Nanobody design against an ACR family protein from Pseudomonadota

Target sequence: MLFLLAGCSGPAPTPSKAAAVELQGQRFSVELATDDASRQHGLMMRTALAPDRGMLFVFPRTGPQAFWMKNTLIPLDILYFDAGRRLVSMQVDVPPCKADPCPTYPSDAPAIYVLELSAGTARRIGAKPGDVLKIEGDIGPVR

Starting nanobody (VHH): QVQLVESGGGLVQAGGSLRLSCAASGSHVVNLFMGWYRQAPGKQRELVAAIEIQRKIWYGDFVKGRFTISRGNAKNTVYLQMNSLSVEDTAVYYCAAHQLSDYVVYHDYWGQGTQVTVSS

A model of the two together, with the target as the first chain:
Amino acid sequence: MLFLLAGCSGPAPTPSKAAAVELQGQRFSVELATDDASRQHGLMMRTALAPDRGMLFVFPRTGPQAFWMKNTLIPLDILYFDAGRRLVSMQVDVPPCKADPCPTYPSDAPAIYVLELSAGTARRIGAKPGDVLKIEGDIGPVR
Amino acid sequence: QVQLVESGGGLVQAGGSLRLSCAASGSHVVNLFMGWYRQAPGKQRELVAAIEIQRKIWYGDFVKGRFTISRGNAKNTVYLQMNSLSVEDTAVYYCAAHQLSDYVVYHDYWGQGTQVTVSS
């Protein structure tokens, strides 16, 4: 049997994969979405998200935020944070959307960080407005 | 594509009022979040007010009840009523529109800006 050294690259850039957040004393390992392309892709087509995993969206400026679940196959909790990293609002148990039109799920106040977690997580950890998001690791440039 | 045209800027005395207007044209304007940002020389662009198609409204912290955003009946025009203006409100005011995509990620469109100058 031929041993193929696959053309698979070595480890992805460490700062993005090493990123973690803490909310209500619970740690989550997060993928980062820090540019238009990654934010636009989000968690589309994922079939699972572990309870200790998530995605952290970082925008270049504070502003109105709204997410929808088009092409998102798993239910999510969507948590919105302001520039002080304080939870301003959340949309919990947001269902998948398979067909247009898909509803939007806006923030209650301007936000710059958005955390997506598996549905039910916000209730499980007791997340509430005013809670502080701790971010560990290097976010890198935001575009 | 969406095109945004601002109007209503100008010179006003402190304590005075102005009303800004922004008209959006182009395809698919029904799903726009529209709003106002401002930028003073040497400063970063900051949110003033935004309104989405279902009438959810956002204000920047510095607004403190002085400004009101509204959307016209056709839903492709937004207005910013600015009252109790002070010299710190002097800036170029930009209309912006946020269009939804295949995942909840904005495509931002910007107008050319309209100057607001508040004299003491």
């Amino acid at each position: 049997m031929l041993f193929l050294l696959a053309g698979c690259s070595g480890p992805a850039p460490t700062p993005s994969k090493a990123a973690a957040v803490e909310l209500q004393g619970q740690r989550f390992s997060v993928e980062l979405a820090t540019d238009d392309a990654s934010r636009q892709h989000g968690l589309m087509m994922r079939t699972a998200l572990a309870p200790d995993r998530g995605m952290l969206f970082v925008f270049p400026r504070t502003g109105p935020q709204a997410f929808w679940m088009k092409n998102t196959l798993i239910p999510l909790d969507i948590l919105y944070f302001d520039a002080g990293r304080r939870l301003v609002s959340m949309q919990v148990d947001v269902p998948p959307c398979k067909a247009d039109p898909c509803p939007t799920y806006p923030s209650d106040a301007p936000a710059i960080y958005v955390l997506e977690l598996s549905a039910g997580t916000a209730r499980r950890i007791g997340a509430k407005p005013g809670d502080v998001l701790k971010i560990e690791g290097d976010i890198g440039p935001v575009r | 594509q969406v095109q945004l045209v601002e109007s209503g800027g100008g010179l006003v005395q402190a304590g005075g009022s102005l009303r800004l207007s922004c008209a959006a044209s182009g395809s698919h304007v029904v799903n726009l979040f529209m709003g106002w940002y401002r930028q003073a020389p040497g400063k970063q662009r900051e949110l003033v007010a935004a309104i989405e198609i279902q009438r959810k409204i956002w204000y920047g912290d510095f607004v403190k009840g002085r400004f009101t955003i509204s959307r016209g009946n056709a839903k492709n025009t937004v207005y910013l009523q600015m009252n109790s203006l002070s010299v710190e409100d002097t800036a170029v005011y930009y209309c912006a529109a946020h269009q939804l995509s295949d995942y909840v990620v904005y495509h931002d469109y910007w107008g050319q800006g309209t100057q607001v100058t508040v004299s003491s």

The site on this ACR family protein includes a helical patch around R39, Q40 and H41, the strand residues F57 and F59, and loop stretches from R61 to N71 and from T104 to P110. Residues are numbered sequentially along each chain, not by an antibody scheme. All structures and binding effects described here are computed predictions, and none has been measured.

The starting nanobody has no reliably modelled position on the target. The first variant, V104->W/V105->E in CDR3, is predicted to leave the stability of the complex about unchanged. Trading these valines for a large aromatic and an acid still gives no settled placement, and the starting sequence is kept.

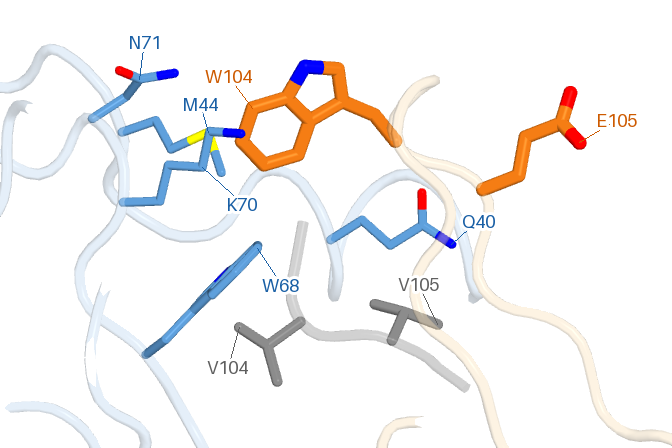
V104->W/V105->E near target Q40, W68 and K70, with the old binder laid onto the new pose, old side chains in gray, new ones in orange and target residues in blue. Dashes in these pictures mark polar contacts in a single prediction; some don't hold up in repeat predictions, and the text doesn't count them.

Y103->G/V104->P, also in CDR3, is predicted to stabilize the complex. The nanobody now takes a defined position, where the backbone of its G103 hydrogen bonds to target W68 and its P104 rests against target Q40, F57 and F67. Glycine allows unusual backbone angles and proline restricts them, so together they may shape a turn that fits this aromatic surface. Neither can be credited alone, and both are carried forward in the best design so far.

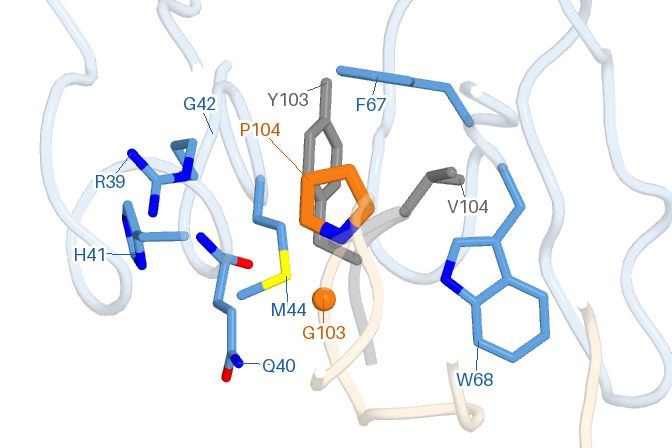
Y103->G/V104->P beside target Q40, H41, M44, F67 and W68.

W58->V/P104->E is predicted to destabilize the complex greatly. In CDR2, binder W58 lies against target P64, P106, A109 and P110 and hydrogen bonds to target S107. Valine probably covers too little of this proline-rich patch, while glutamate puts a charge where binder P104 meets aromatic rings. The variant has no dependable placement and is dropped.

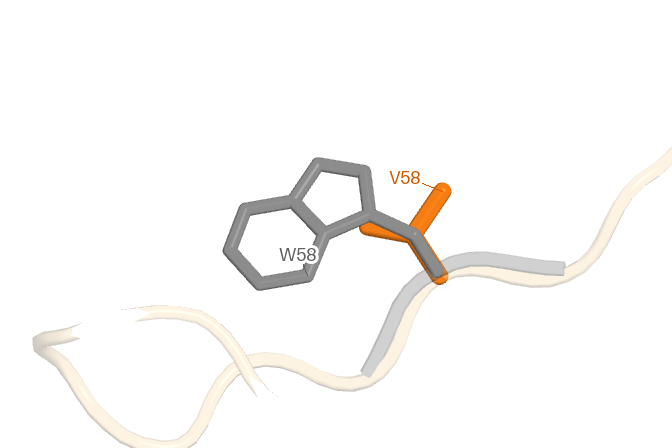
W58->V, with the old binder laid onto the new pose and no target residue close enough to draw.

Strong destabilization is also predicted for Y59->D/L100->N. Binder Y59 only grazes target P110, whereas binder L100 sits against target W68. Asparagine is plausibly a poorer partner than leucine for that indole ring, but the new position of the nanobody is uncertain and the added aspartate may contribute.

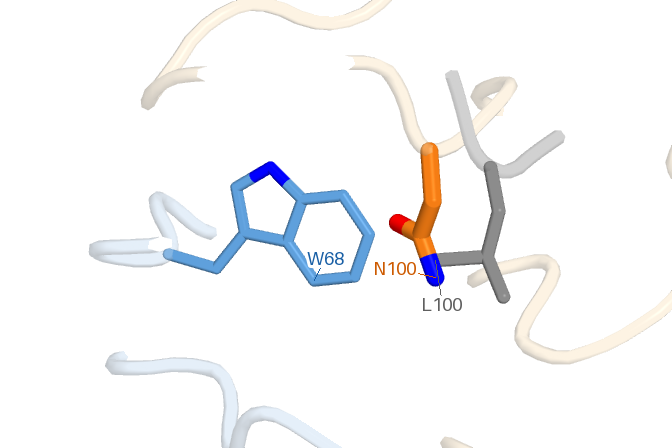
L100->N beside target W68.

With W58->S/G103->L, the complex is predicted to be far less stable, and no clear binding mode remains. Serine removes the ring covering the target's proline-rich patch. Leucine may crowd or reshape the turn through which binder G103 hydrogen bonds to target W68.

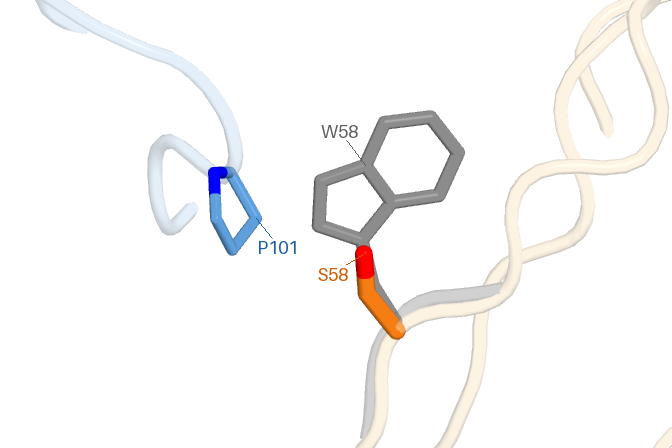
W58->S near target P101, with the old binder laid onto the new pose.

F33->T/Y59->L is predicted to destabilize the complex severely. Binder F33, in CDR1, lies along target P64, Q65 and A66, a stretch that threonine is probably too short to cover. That seems a greater loss than the glancing contact of binder Y59, although the variant cannot be placed well enough to check.

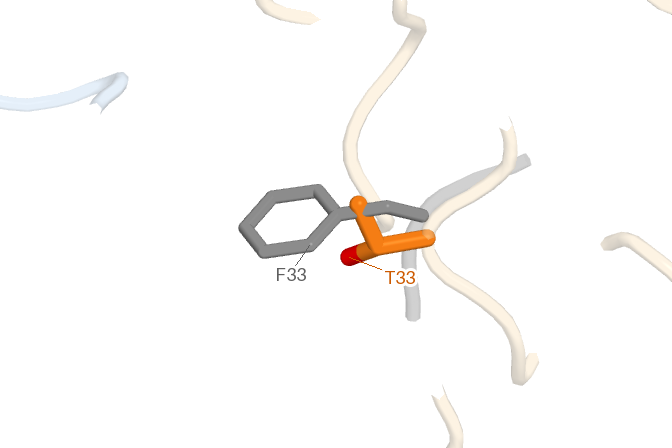
F33->T, with the old binder overlaid on the new pose and no target residue within drawing range.

D102->Y/P104->T is predicted to destabilize the complex. Binder D102 forms a salt bridge with target K70, which neutral tyrosine cannot keep. Threonine also gives up the proline ring that meets target Q40, F57 and F67, perhaps loosening the turn. The resulting arrangement is unresolved.

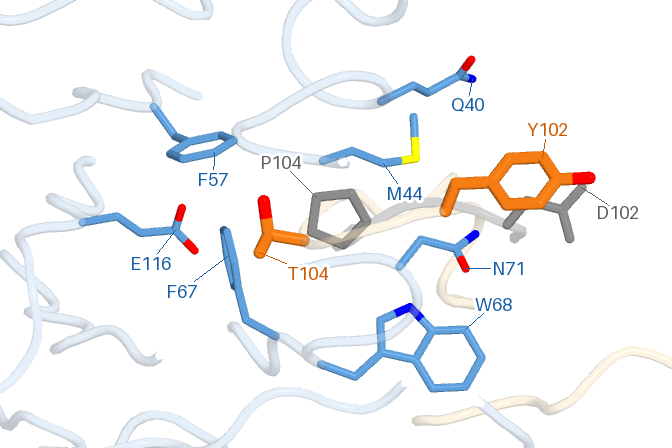
D102->Y/P104->T among target Q40, M44, F57, F67 and W68.

For S101->W/D102->I, the prediction is again a less stable complex, with no trustworthy placement. Binder S101 only brushes target Q40 and W68, but light contact need not mean there is room for tryptophan. Isoleucine meanwhile removes the charge that pairs with target K70.

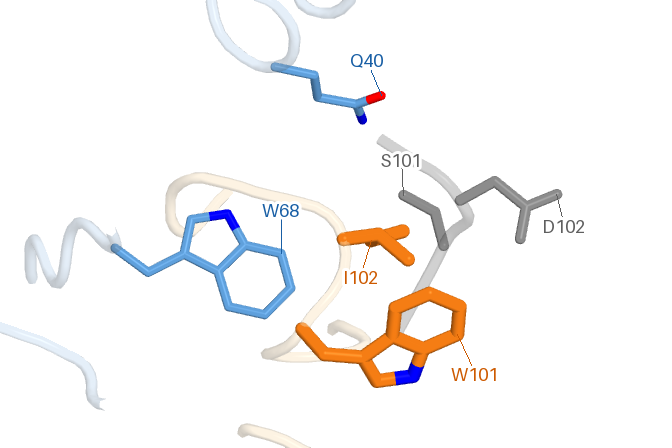
S101->W/D102->I near target Q40 and W68, with the old binder laid onto the new pose.

Q54->K/D102->G is predicted to destabilize the complex greatly. Binder Q54, in CDR2, has no consistent contact with the target, so the evident loss is the bridge from binder D102 to target K70. A glycine next to binder G103 may also make the loop too flexible, though no reliable structure is available to support this.

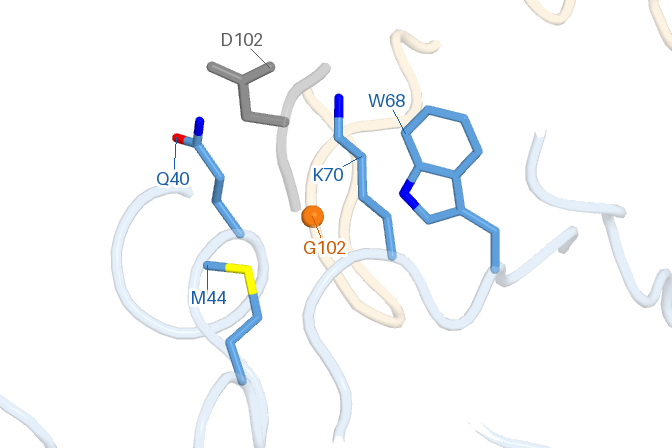
D102->G with target Q40, M44, W68 and K70.

W58->I/D102->Q likewise brings a large predicted destabilization and leaves the docking uncertain. Isoleucine is hydrophobic but has no flat face to offer the target's prolines. Glutamine is polar but has no charge for target K70. The pair suggests that general similarity is not enough at one or both positions.

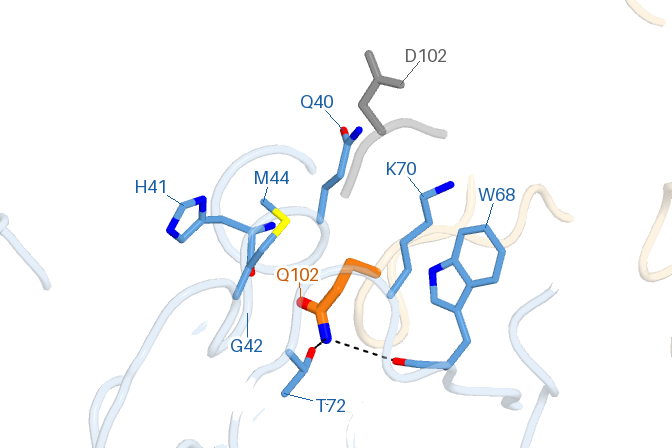
D102->Q near target Q40, W68 and K70, with the old binder overlaid on the new pose.

L100->W/S101->Q is predicted to destabilize the complex. Both mutations enlarge binder side chains next to target W68, where the leucine already makes good contact and the serine only a faint one. Crowding is a possible cause, but the variant has no defined position from which to judge.

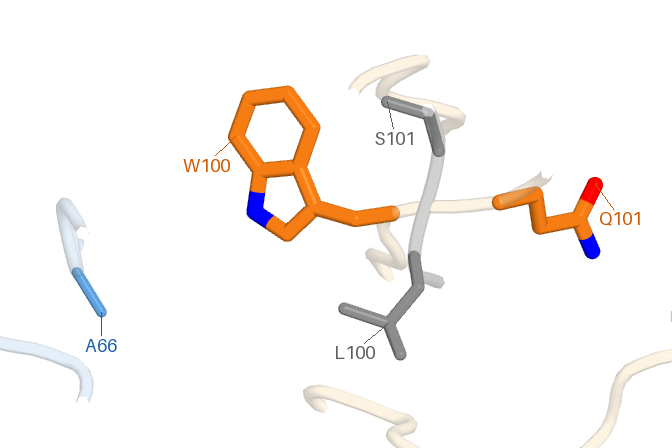
L100->W/S101->Q near target A66, with the old binder laid onto the new pose.

I57->T/W58->F is predicted to stabilize the complex greatly. Binder residue 57 makes no lasting target contact before or after. Binder F58 still covers target P64, A109 and P110, but gives up tryptophan's contact with target P106 and its hydrogen bonding to target S107. Elsewhere, binder S101 gains a hydrogen bond to target Q40 and binder Y106 settles against target Q65, while binder E52 loses its hydrogen bond to target T104.

The smaller ring may let CDR3 seat better, although an indirect effect of the threonine cannot be excluded. Both mutations join G103 and P104 in the best design so far.

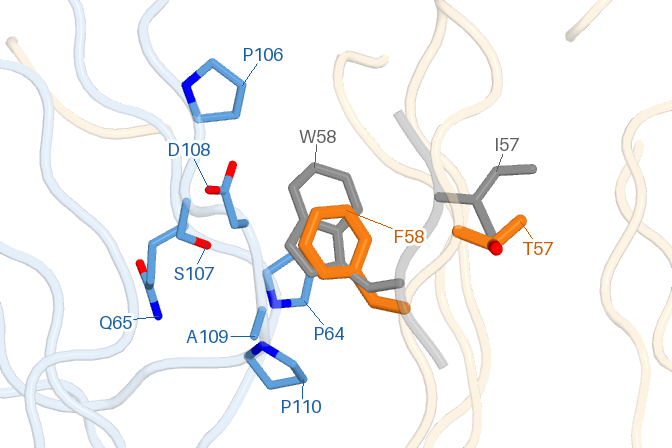
I57->T/W58->F beside target P64, P106, S107, A109 and P110.

Against this new background, V105->P/H107->K is predicted to destabilize the complex strongly. Binder V105 nestles among target R39, Q40, F57, F59 and F67, and its backbone hydrogen bonds to that Q40. Proline, which has no backbone NH to donate, only skims target A66, and binder K107 loses the histidine's contact with target Q40. The hydrogen bonds from binder K56 to target D108 and from binder S101 to target Q40 also disappear, as does the contact of binder P104 with target H41, suggesting a wider shift.

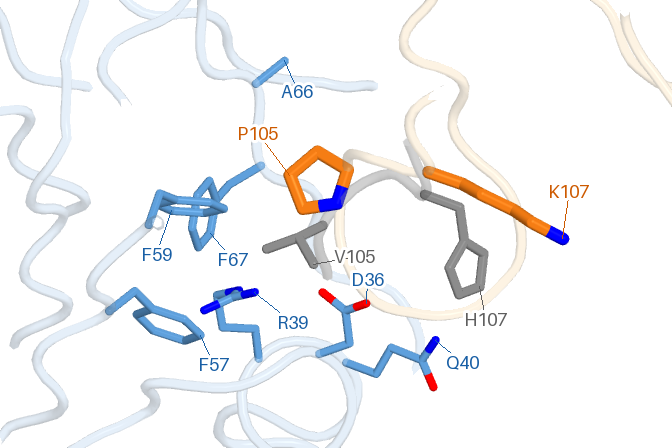
V105->P/H107->K among target R39, Q40, F57, F59, A66 and F67.

A large destabilization is predicted for H98->K/V105->P too, this time without a credible placement. Binder H98 has only marginal contact with target P64. The likelier cause is the loss of binder V105 from the target's phenylalanine cluster, though the new charge could add to it.

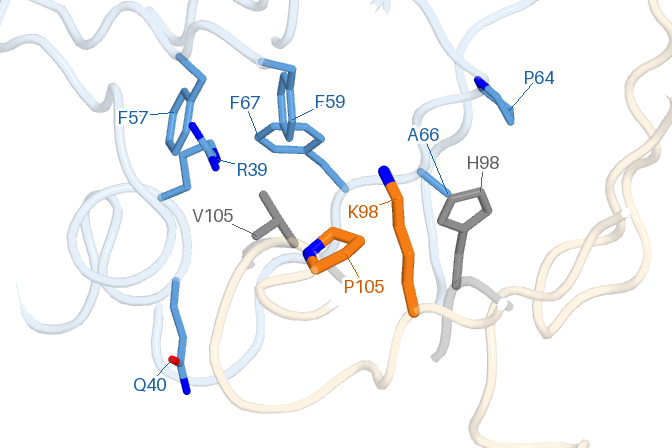
H98->K/V105->P with target Q40, F57, F59, P64 and F67.

D102->G/V105->P makes the predicted complex far less stable. Binder G102 merely brushes target Q40, W68 and K70, with no salt bridge, and binder P105 hardly reaches target Q40. Binder S101 and P104 lose their hold on target Q40, and binder G103 loses its hydrogen bond to target W68. This stretch of CDR3 appears to work as a unit.

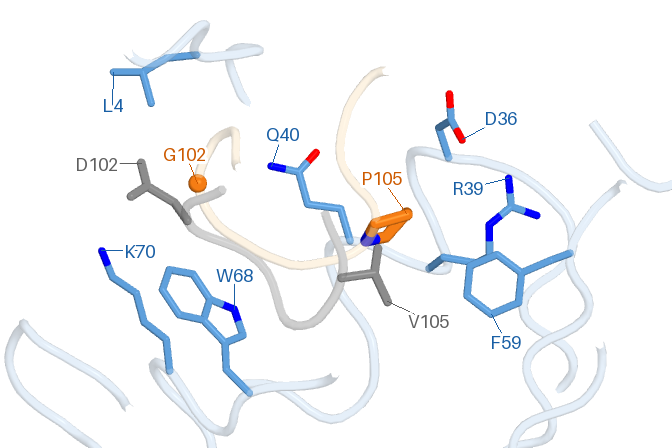
D102->G/V105->P near target R39, Q40, F59, W68 and K70.

F33->V/P104->L is predicted to destabilize the complex greatly, leaving no clear binding mode. Valine removes the ring lying along target P64, Q65 and A66. In the best design so far, binder P104 contacts target Q40, H41 and M44 and shares a backbone hydrogen bond with target W68. Leucine is similarly nonpolar but may not hold the backbone in that shape.

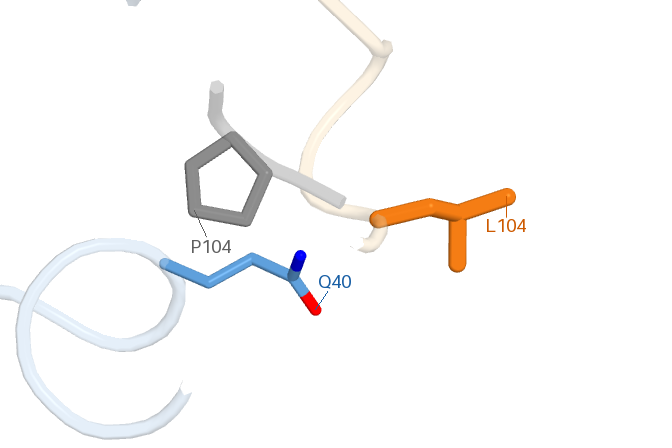
P104->L near target Q40, with the old binder laid onto the new pose.

V105->P/Y106->A is also predicted to destabilize the complex severely, and its placement is unresolved. Binder Y106 spans the site, hydrogen bonding through its backbone to target Q40, lying on target P64 and Q65, and hydrogen bonding to the backbone of that P64. Alanine cannot reach as far, which probably compounds the loss of the valine.

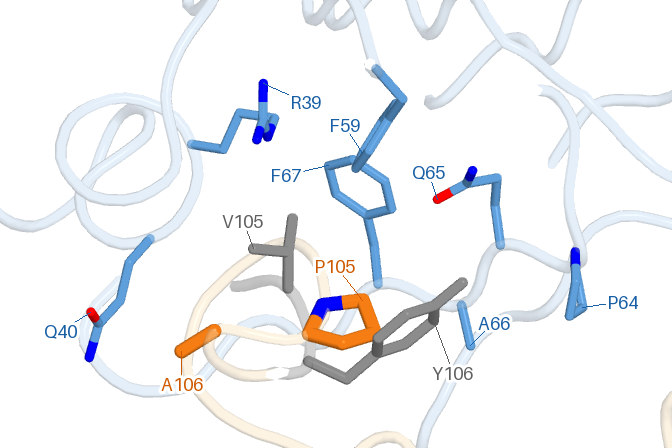
V105->P/Y106->A among target Q40, F59, P64, Q65 and F67.

The best design overall carries I57->T/W58->F/Y103->G/V104->P. It is predicted to form a far more stable complex than the starting nanobody, with moderate confidence in the modelled interface.

Final sequence: QVQLVESGGGLVQAGGSLRLSCAASGSHVVNLFMGWYRQAPGKQRELVAAIEIQRKTFYGDFVKGRFTISRGNAKNTVYLQMNSLSVEDTAVYYCAAHQLSDGPVYHDYWGQGTQVTVSS

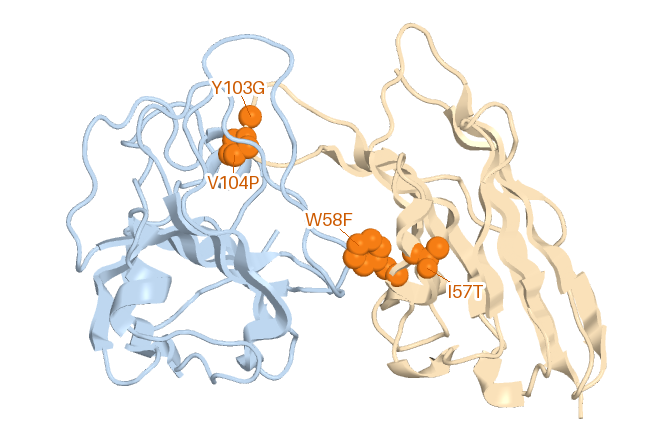
The whole final complex, with the target in pale blue, the binder in pale orange and side chains that differ from the start as orange spheres.

On this target, the predictions favor an interface carried by CDR3 residues 100 to 107. They favor leucine at binder 100 against target W68, a small hydrogen-bonding residue at 101 for target Q40, and an acid at 102 for target K70. A glycine and proline at binder 103 and 104 present their backbone to target W68. A compact hydrophobe with a free backbone NH at binder 105 suits the target's phenylalanine cluster and Q40, and tyrosine at binder 106 reaches target P64 and Q65.

Outside CDR3, they favor aromatic rings at binder 33 and 58 around target P64, with phenylalanine at 58 doing best when paired with T57. Binder K56 pairs with target D108, and framework residues Y37 and W110 meet target R61, though these positions are untested.

The predictions argue against proline at binder 105, removing the charge at 102, stripping the rings from 33 or 58, replacing the turn at 103 and 104, and adding bulk at 100 and 101. Every variant changes two residues, so these preferences are inferences, best supported where the same kind of loss recurs with different partners, as at binder 58, 102, 104 and 105.